# Tuning a nanobody against an LprI-like protein

The target is a lysozyme inhibitor LprI-like N-terminal domain-containing protein from Advenella kashmirensis: MVFAYPGNESYAATQGDMNQAANTDYKKADARLNKVYREVLNKLEASQKTDLKAAQNAWIQYRDLDCKFQSSGAQGGSIQAMLVAGCLTDKTKARADELNTLLQCQEGDVSCVTAP

The starting binder is a nanobody: QVQLVETGGGLVQAGGSLRLSCAASGRTSGIHVIAWFRQAPGTEREFVALIMSLGITGYADSVKGRFVISRDNDKNMAYLQMNSLKSEDTAIYYCGAAEIQFGFDDYLTDDVDYWGQGTQVTVSS

This is the structural model for those sequences.
């Protein structure tokens, strides 16, 4: 994104500003995932809740390792934090969408664990 | 299967500093979030600060700019540096840990999987 100004020079957000904005975006994606996750949990029996929790924990480990890997080209630089947060945001949104499909199950659909 | 032990509490004068530590032991590989909460007498336990596995932090508005959370994953430690302490910071401080990532919504305490026993912080005027 380019910030336009009058005069001879362009303004840009600092790297610190961009890192903070990226963290804010991640926190929004995280909040949405947590809401959807809790709504799915509330539709499950006890053994299914245990399975979902285990799957979610494994997904978190995968996400964090993959985002560390994907940002490794910027290792040691201040931009790495922004790239990590962006990667976490994208994957967290995708997981929330994935879990949200379980809130849309049609009655009688045996392929959907939360179907009534 | 995870134990959390808080240390570093005590009596400190207003304007002073304290550093709290939270040591995690047991099956810590699944711990994604470490957070600090506090509880004053007659109140509910309230969120103070959290740190996620890759270092993203969050703070309650009442402590922003004064408190800094950090973690050392190699040592299974989390730290809360508390600066510019006020009498209203007097409370029992609890370390919490969670396997599932969560945000700053109203029910963070319900999402904490493991609690420490707490450490008293008293700020004298």
């Amino acid at each position: 994104m380019v910030f336009a100004y009058p005069g001879n020079e362009s303004y840009a957000a600092t790297q610190g500003d961009m890192n903070q904005a990226a963290n804010t975006d991640y926190k929004k994606a995280d909040a949405r995932l947590n809401k959807v996750y809790r709504e799915v949990l509330n539709k499950l029996e006890a053994s299914q809740k245990t399975d979902l929790k285990a799957a979610q924990n494994a997904w978190i480990q995968y996400r964090d390792l993959d985002c560390k890997f994907q940002s490794s080209g910027a290792q040691g630089g201040s931009i790495q934090a922004m790239l990590v947060a962006g990667c976490l945001t994208d994957k967290t949104k995708a997981r929330a969408d994935e879990l949200n499909t379980l809130l849309q199950c049609q009655e009688g659909d045996v392929s959907c664990v939360t179907a009534p | 299967q995870v134990q959390l032990v808080e240390t570093g509490g005590g009596l400190v004068q207003a304007g002073g500093s304290l550093r709290l530590s939270c040591a995690a032991s047991g099956r810590t590989s699944g711990i994604h979030v470490i957070a600090w909460f506090r509880q004053a007498p007659g109140t509910e336990r309230e969120f103070v600060a959290l740190i996620m596995s890759l270092g993203i932090t969050g703070y309650a508005d009442s402590v922003k700019g004064r408190f800094v959370i950090s973690r050392d994953n190699d040592k299974n430690m989390a730290y809360l540096q508390m600066n510019s302490l006020k009498s209203e910071d007097t409370a029992i401080y609890y370390c919490g840990a969670a396997e599932i990532q969560f945000g700053f919504d109203d029910y963070l305490t319900d999402d904490v999987d493991y609690w420490g026993q707490g450490t008293q912080v008293t700020v004298s005027s």

The site is a helical surface that mixes charged target residues (Lys27, Asp30, Arg38, Lys53, Arg63, Asp64) with hydrophobic ones (Tyr26, Ile60, Val84, Leu88). All three of the nanobody's binding loops, CDR1 to CDR3, reach it. Numbering is sequential along each chain, with no antibody scheme.

Every structure and binding verdict here comes from computation, with nothing measured in a lab. Each trial makes replacements in the reference, the best design so far.

## 1. What does S53D/T57I/D105S do?

In CDR2, Ser53 hydrogen-bonds to target Asp64, and Thr57's backbone to target Lys27. Asp105 in CDR3 has no steady partner.

Prediction: Binding becomes far less likely, with no reliable pose. A negative charge beside target Asp64 is one possible cause.

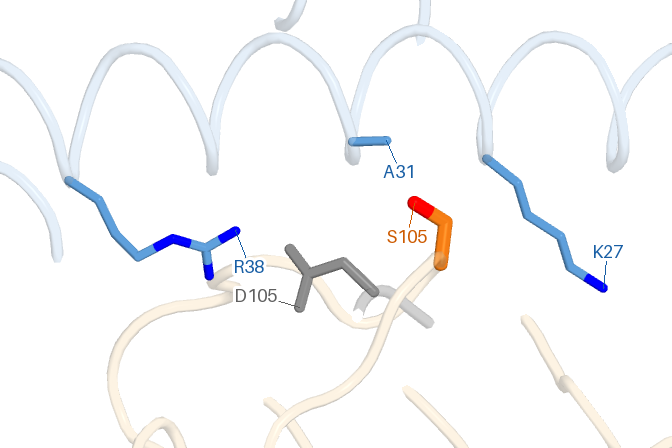
D105S near target Lys27, Ala31 and Arg38, overlaid on the earlier pose, with the old side chain gray, the new orange and the target's residues blue. These views use one predicted model apiece and draw its polar contacts as dashes; only those that persist from model to model count as bonds in the text.

## 2. How does F102G fare?

Phe102 in CDR3 rests against target Asn34.

Prediction: The variant is far less likely to bind, and the model cannot place it confidently. Glycine removes the ring and loosens the backbone, and either could unsettle the loop.

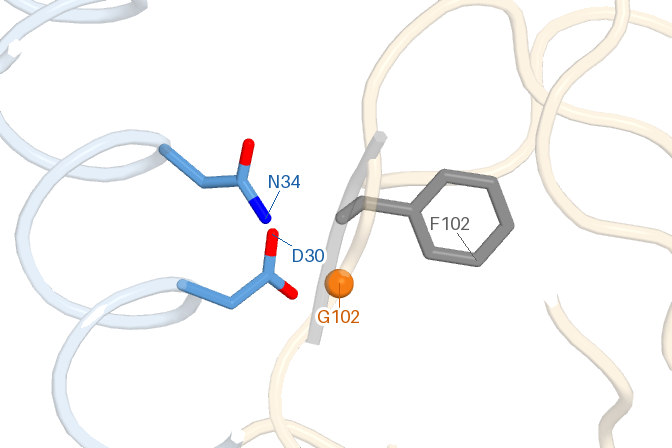
F102G with target Asp30 and Asn34.

## 3. What comes of T57Y/D111G?

Thr57 bonds to target Lys27 through its backbone, while Asp111 in CDR3 forms a salt bridge with target Arg38.

Prediction: Again binding is much less likely, and no dependable pose emerges. The lost charge pair or the added bulk could be responsible.

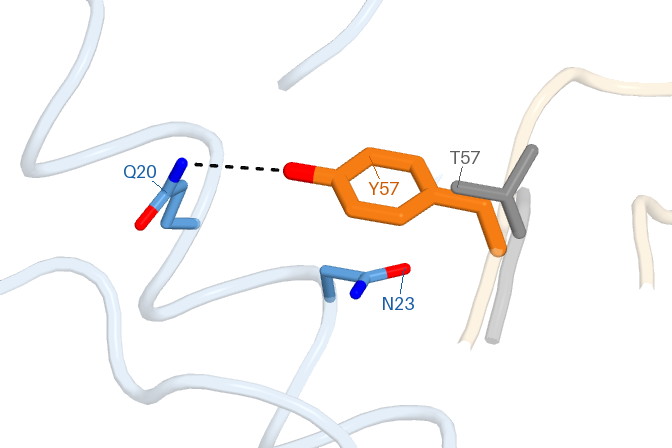
T57Y with target Gln20 and Asn23.

## 4. What about Q101D/F104L?

In CDR3, Gln101 hydrogen-bonds to target Asp30 and, by its backbone, Asn34. Phe104 leans on target Lys27.

Prediction: The variant is about as likely to bind, so the reference stays. Asp101 meets target Ile60 and pairs with Arg63, but lies near the like charges of Asp30 and Asp64. Leu104 only grazes target Asp30. Gains and losses may cancel.

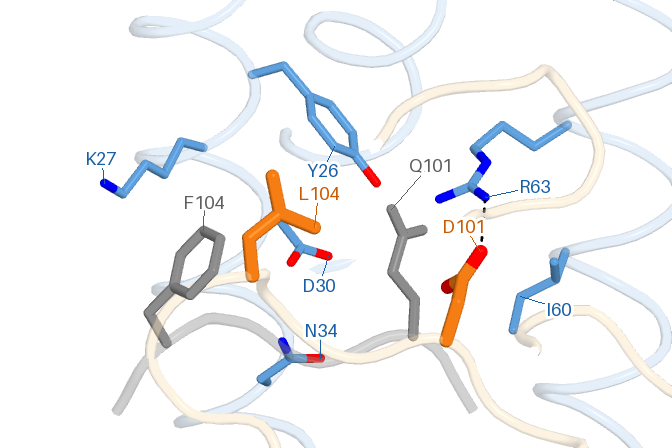
Q101D/F104L with target Tyr26, Lys27, Asp30, Asn34, Ile60 and Arg63.

## 5. What does M52Q change?

Met52 in CDR2 packs against target Tyr26.

Prediction: This design is far more likely to bind and becomes the reference. Gln52 keeps the packing and adds a hydrogen bond to target Tyr26, probably because it offers similar reach with a polar tip. Binder Asp106 also gains a salt bridge to target Arg38.

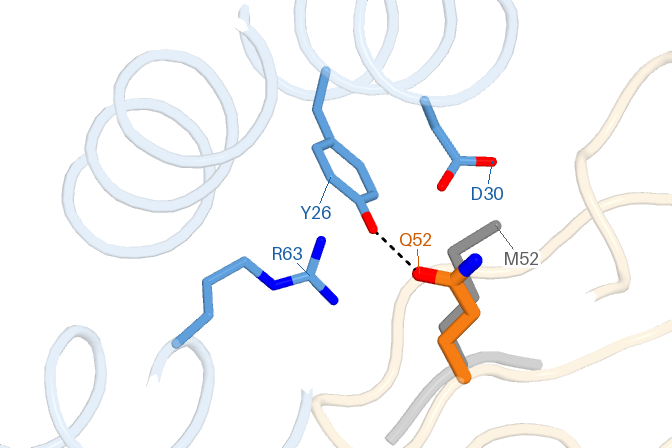
M52Q with target Tyr26, Asp30 and Arg63.

## 6. How does E99R/I100E/F104W fare?

In CDR3, Glu99's backbone bonds to target Asn57. Ile100 lies against target Tyr37, Gln56, Asn57 and Ile60, and Phe104 against Tyr26, Lys27 and Asp30.

Prediction: The model finds binding far less likely. Arg99 makes only glancing contact, and Trp104 retains just target Lys27. Glu100 hydrogen-bonds to target Tyr37 but leaves Gln56, Asn57 and Ile60. Lost packing may outweigh the new bond.

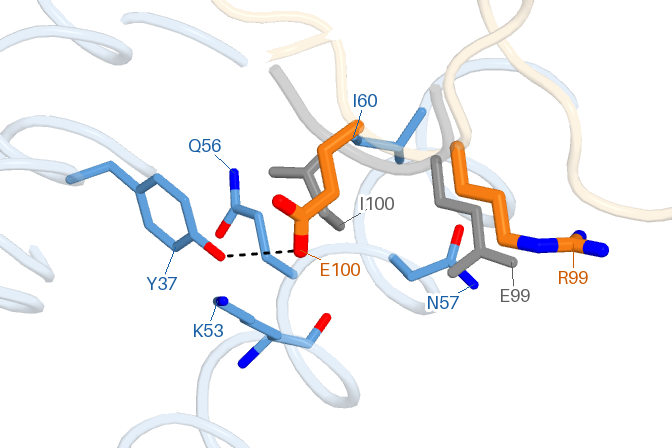
E99R/I100E with target Tyr37, Lys53, Gln56, Asn57 and Ile60.

## 7. What follows from S53T/Q101D/L108R?

Ser53 hydrogen-bonds to target Asp64. In CDR3, Gln101 now only brushes target Asn34, and Leu108 brushes Arg38.

Prediction: Binding is more likely, and all three replacements enter the reference. Asp101 again reaches target Ile60 and Arg63, while binder His32 gains hydrogen bonds to target Asn57. These may outweigh Thr53's lost bond and Arg108's placement against the like-charged target Arg38, though no replacement can be credited alone.

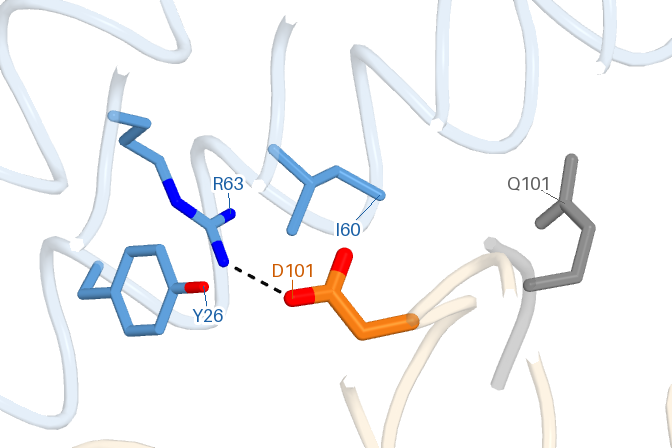
Q101D with target Tyr26, Ile60 and Arg63, the old binder overlaid on the new pose.

## 8. What does S29R/L54E/D113H do?

Ser29 in CDR1 skims target Gln61, and Leu54 in CDR2 nestles against target Asp64, Val84 and Leu88. Asp113 in CDR3 pairs with target Lys53.

Prediction: Far less likely to bind, this variant has no trustworthy pose. It puts charge on a largely hydrophobic patch and removes a salt bridge's acid, either of which could hurt.

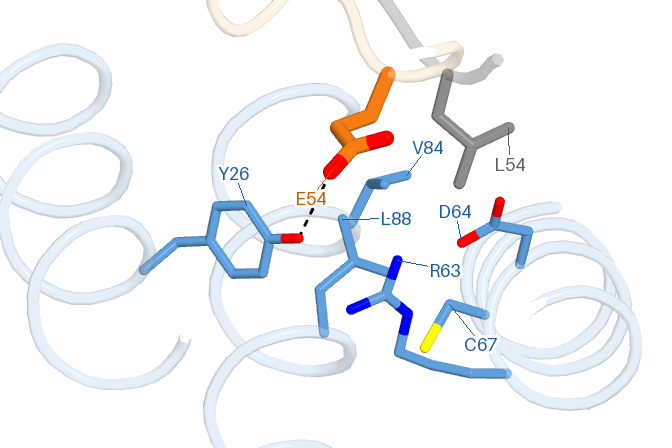
L54E with target Tyr26, Arg63, Asp64, Cys67, Val84 and Leu88.

## 9. What about G30Y?

Gly30 in CDR1 makes a backbone hydrogen bond to target Asn57.

Prediction: The likelihood of binding is essentially unchanged, and the reference stands. Tyr30 keeps the bond, which needs no particular side chain, and its ring finds no partner.

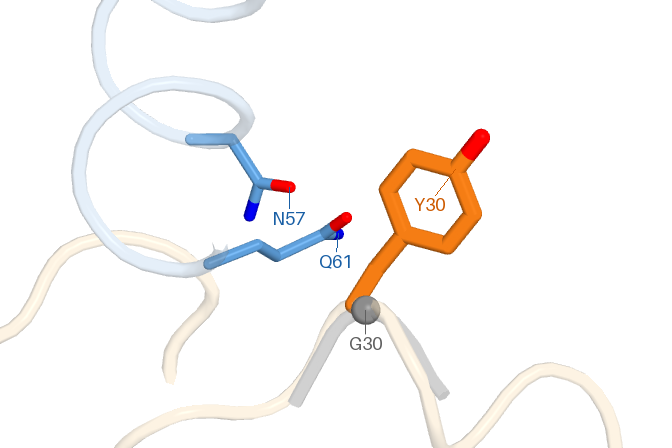
G30Y with target Asn57 and Gln61.

## 10. How does L54I fare?

Leu54 contacts target Asp64, Val84 and Leu88.

Prediction: Binding is about equally likely, so leucine stays. Ile54 touches the same three residues, suggesting that either branched hydrophobic shape fits.

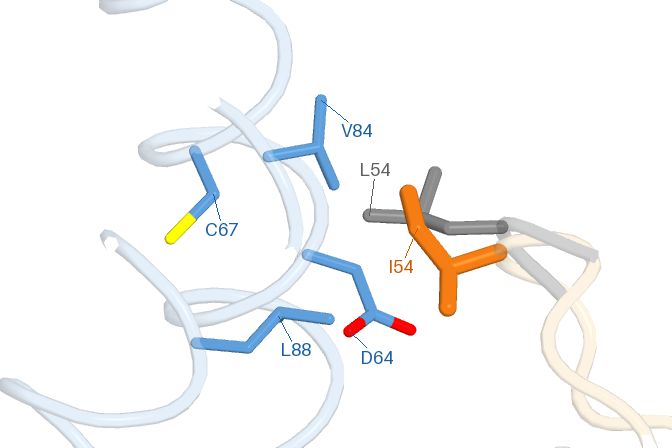
L54I with target Asp64, Cys67, Val84 and Leu88.

## 11. What does L54E do alone?

The same leucine, against target Asp64, Val84 and Leu88, is now the only residue replaced.

Prediction: The design is less likely to bind. Glu54 loses target Val84 and probably suffers repulsion from Asp64. The drop is milder than in trial 8, so the other replacements there likely contributed.

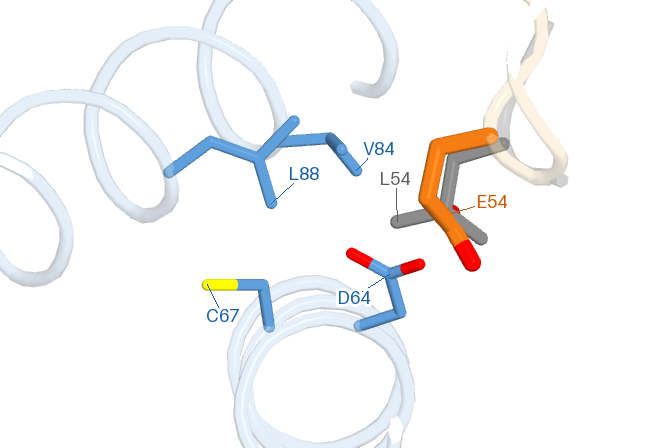
L54E with target Asp64, Cys67, Val84 and Leu88.

## 12. What comes of Q52A/D101N/D113E?

Gln52 bonds to and packs against target Tyr26. Asp101 touches target Ile60 and pairs with Arg63, and Asp113 pairs with target Lys53.

Prediction: Binding becomes much less likely. Glu113 keeps its salt bridge, but Ala52 has no steady contact and Asn101 only grazes target Asp30 and Asn34. Those two are the likelier causes.

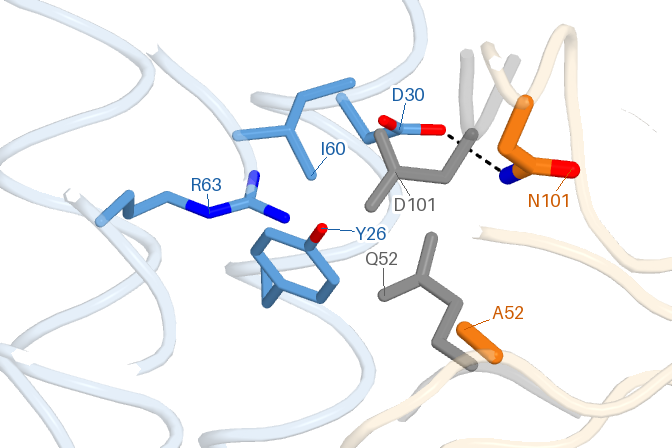
Q52A/D101N with target Tyr26, Asp30, Ile60 and Arg63.

## 13. What does I100Y change?

Ile100 sits against target Lys53, Gln56, Asn57 and Ile60.

Prediction: By the model, this variant is far less likely to bind. Tyr100 makes only faint contacts, and binder His32 loses its bonds to target Asn57. The ring may be too bulky to settle here.

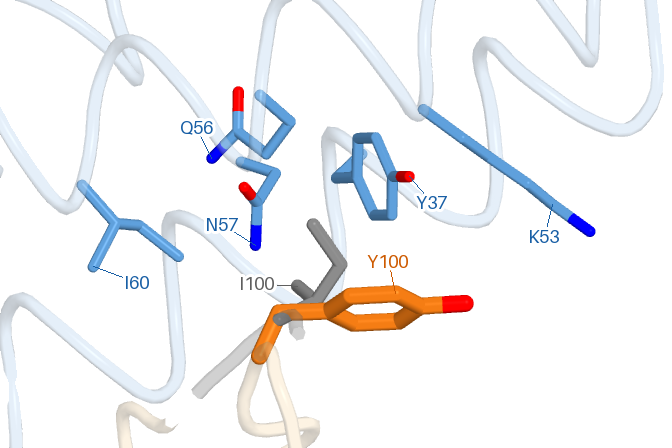
I100Y with target Tyr37, Lys53, Gln56, Asn57 and Ile60.

## 14. What about L54Y/F102S/F104Q?

Leu54 covers target Asp64, Val84 and Leu88. Phe102 meets target Asn34 and Tyr37, while Phe104 meets Tyr26, Lys27 and Asp30.

Prediction: Binding is far less likely, and the pose is uncertain. Three hydrophobic contacts change together, although trial 2 suggests that losing Phe102 could suffice.

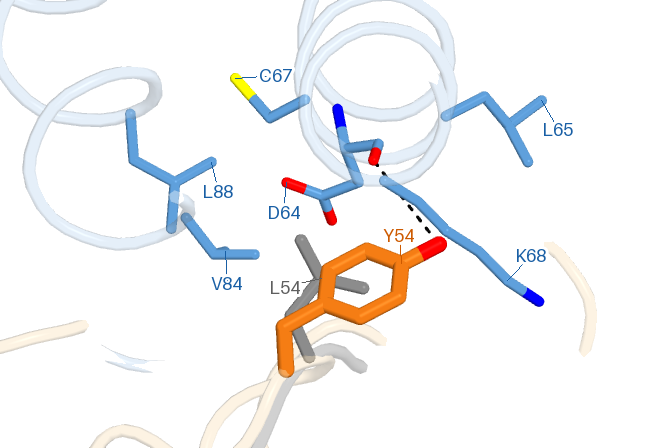
L54Y with target Asp64, Leu65, Cys67, Lys68, Val84 and Leu88.

## 15. How does G103N/F104Y/R108S fare?

In CDR3, Gly103's backbone bonds to target Asp30. Phe104 packs against target Tyr26, Lys27 and Asp30, and Arg108 against Arg38.

Prediction: The result is much less likely to bind. Tyr104 keeps its partners, but Asn103 loses the backbone bond and Ser108 has no steady contact. The loop may need glycine's small size or flexibility.

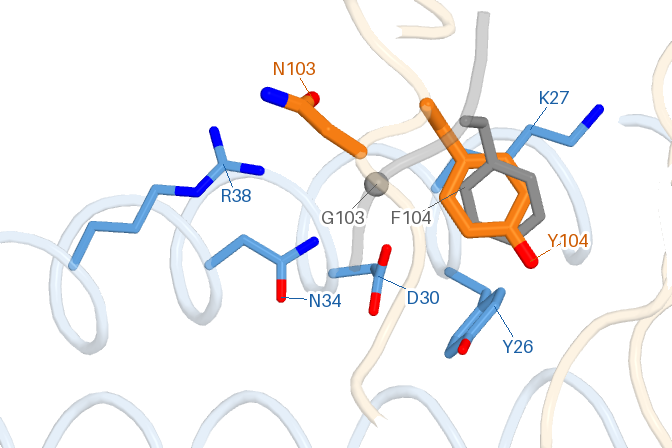
G103N/F104Y with target Tyr26, Lys27, Asp30, Asn34 and Arg38.

## 16. What follows from H32N/F104I?

His32 in CDR1 hydrogen-bonds to target Asn57 and touches Ile60 and Gln61. Phe104 lies along target Tyr26, Lys27 and Asp30.

Prediction: The pair makes binding more likely and joins the reference. Asn32 still holds target Asn57 and Ile60. Ile104 keeps target Tyr26 and Asp30, adding a backbone bond to the latter, and binder Phe102 now reaches target Leu33. Smaller side chains may let the loops seat better, though their separate effects are unknown.

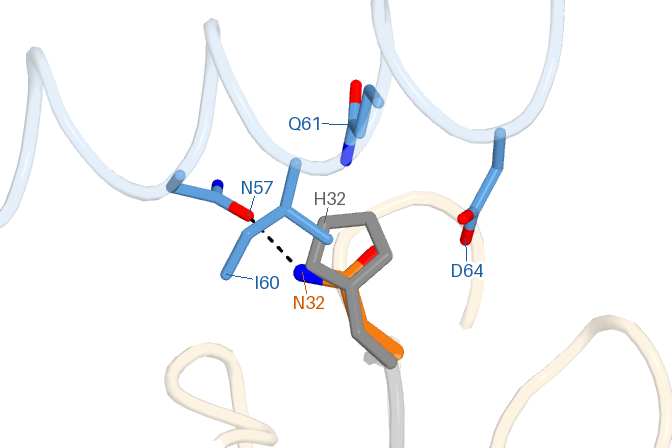
H32N with target Asn57, Ile60, Gln61 and Asp64.

## 17. What does G103Y/I104L/D105E do?

The backbones of Gly103 and Ile104 bond to target Asp30, and Ile104 also touches Tyr26. Asp105 now forms a salt bridge with target Lys27.

Prediction: This combination is far less likely to bind. Both backbone bonds survive and Tyr103 adds contact with target Asn34 and Arg38, but Glu105 loses the salt bridge and binder Phe102 leaves target Ile60. The contacts only partly explain so large a drop.

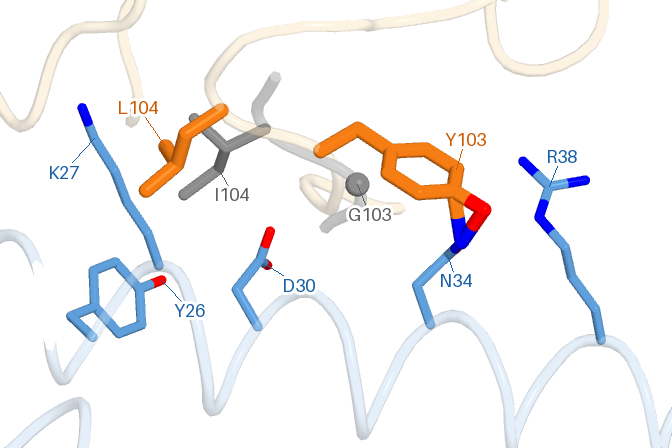
G103Y/I104L with target Tyr26, Lys27, Asp30, Asn34 and Arg38.

## 18. What does D105E do alone?

Asp105 packs against target Lys27 and pairs with its charge.

Prediction: Binding is neither more nor less likely, so aspartate stays. Glu105 keeps both interactions, which points to G103Y, I104L or the combination as the trouble in trial 17.

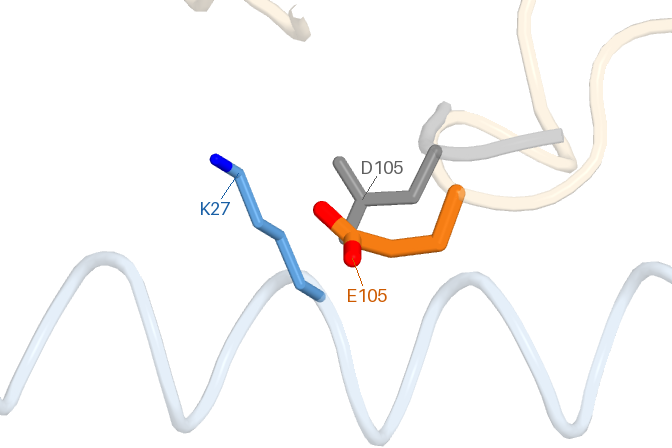
D105E with target Lys27.

## What this target wants

The best design comes from trial 16. It carries H32N/M52Q/S53T/Q101D/F104I/L108R, has a confidently modelled interface, and is predicted to be far more likely to bind than the start.

Its sequence is: QVQLVETGGGLVQAGGSLRLSCAASGRTSGINVIAWFRQAPGTEREFVALIQTLGITGYADSVKGRFVISRDNDKNMAYLQMNSLKSEDTAIYYCGAAEIDFGIDDYRTDDVDYWGQGTQVTVSS

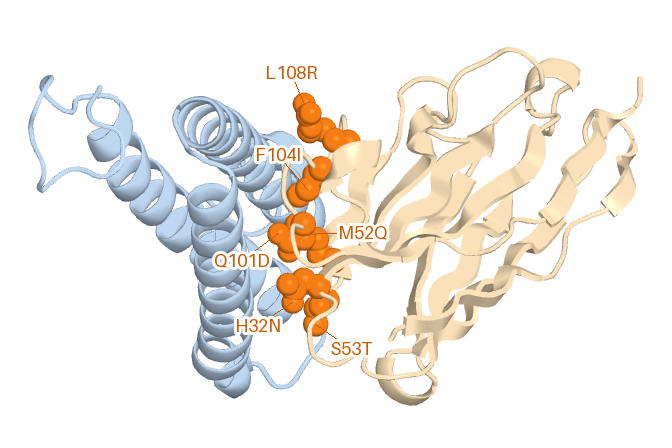
The final complex, with the target pale blue, the binder pale orange and side chains that differ from the start as orange spheres.

In CDR2, the predictions favor glutamine at 52 to bond with target Tyr26, the clearest single gain, and leucine or isoleucine at 54 beside target Val84. In CDR3, they favor isoleucine at 100 against target Lys53 and Gln56, and phenylalanine at 102 against target Leu33, Asn34, Tyr37 and Ile60.

With less certainty, they favor asparagine at 32 for target Asn57, and glycine at 103 followed by isoleucine, whose backbones both hold target Asp30. Acidic binder residues at 101, 105, 111 and 113 meet target Arg63, Lys27, Arg38 and Lys53, respectively.

The predictions argue against an acid at binder position 54, tyrosine at 100 and stripping the ring from 102. Replacing Gly103 also looks risky, though it is only tried alongside other changes.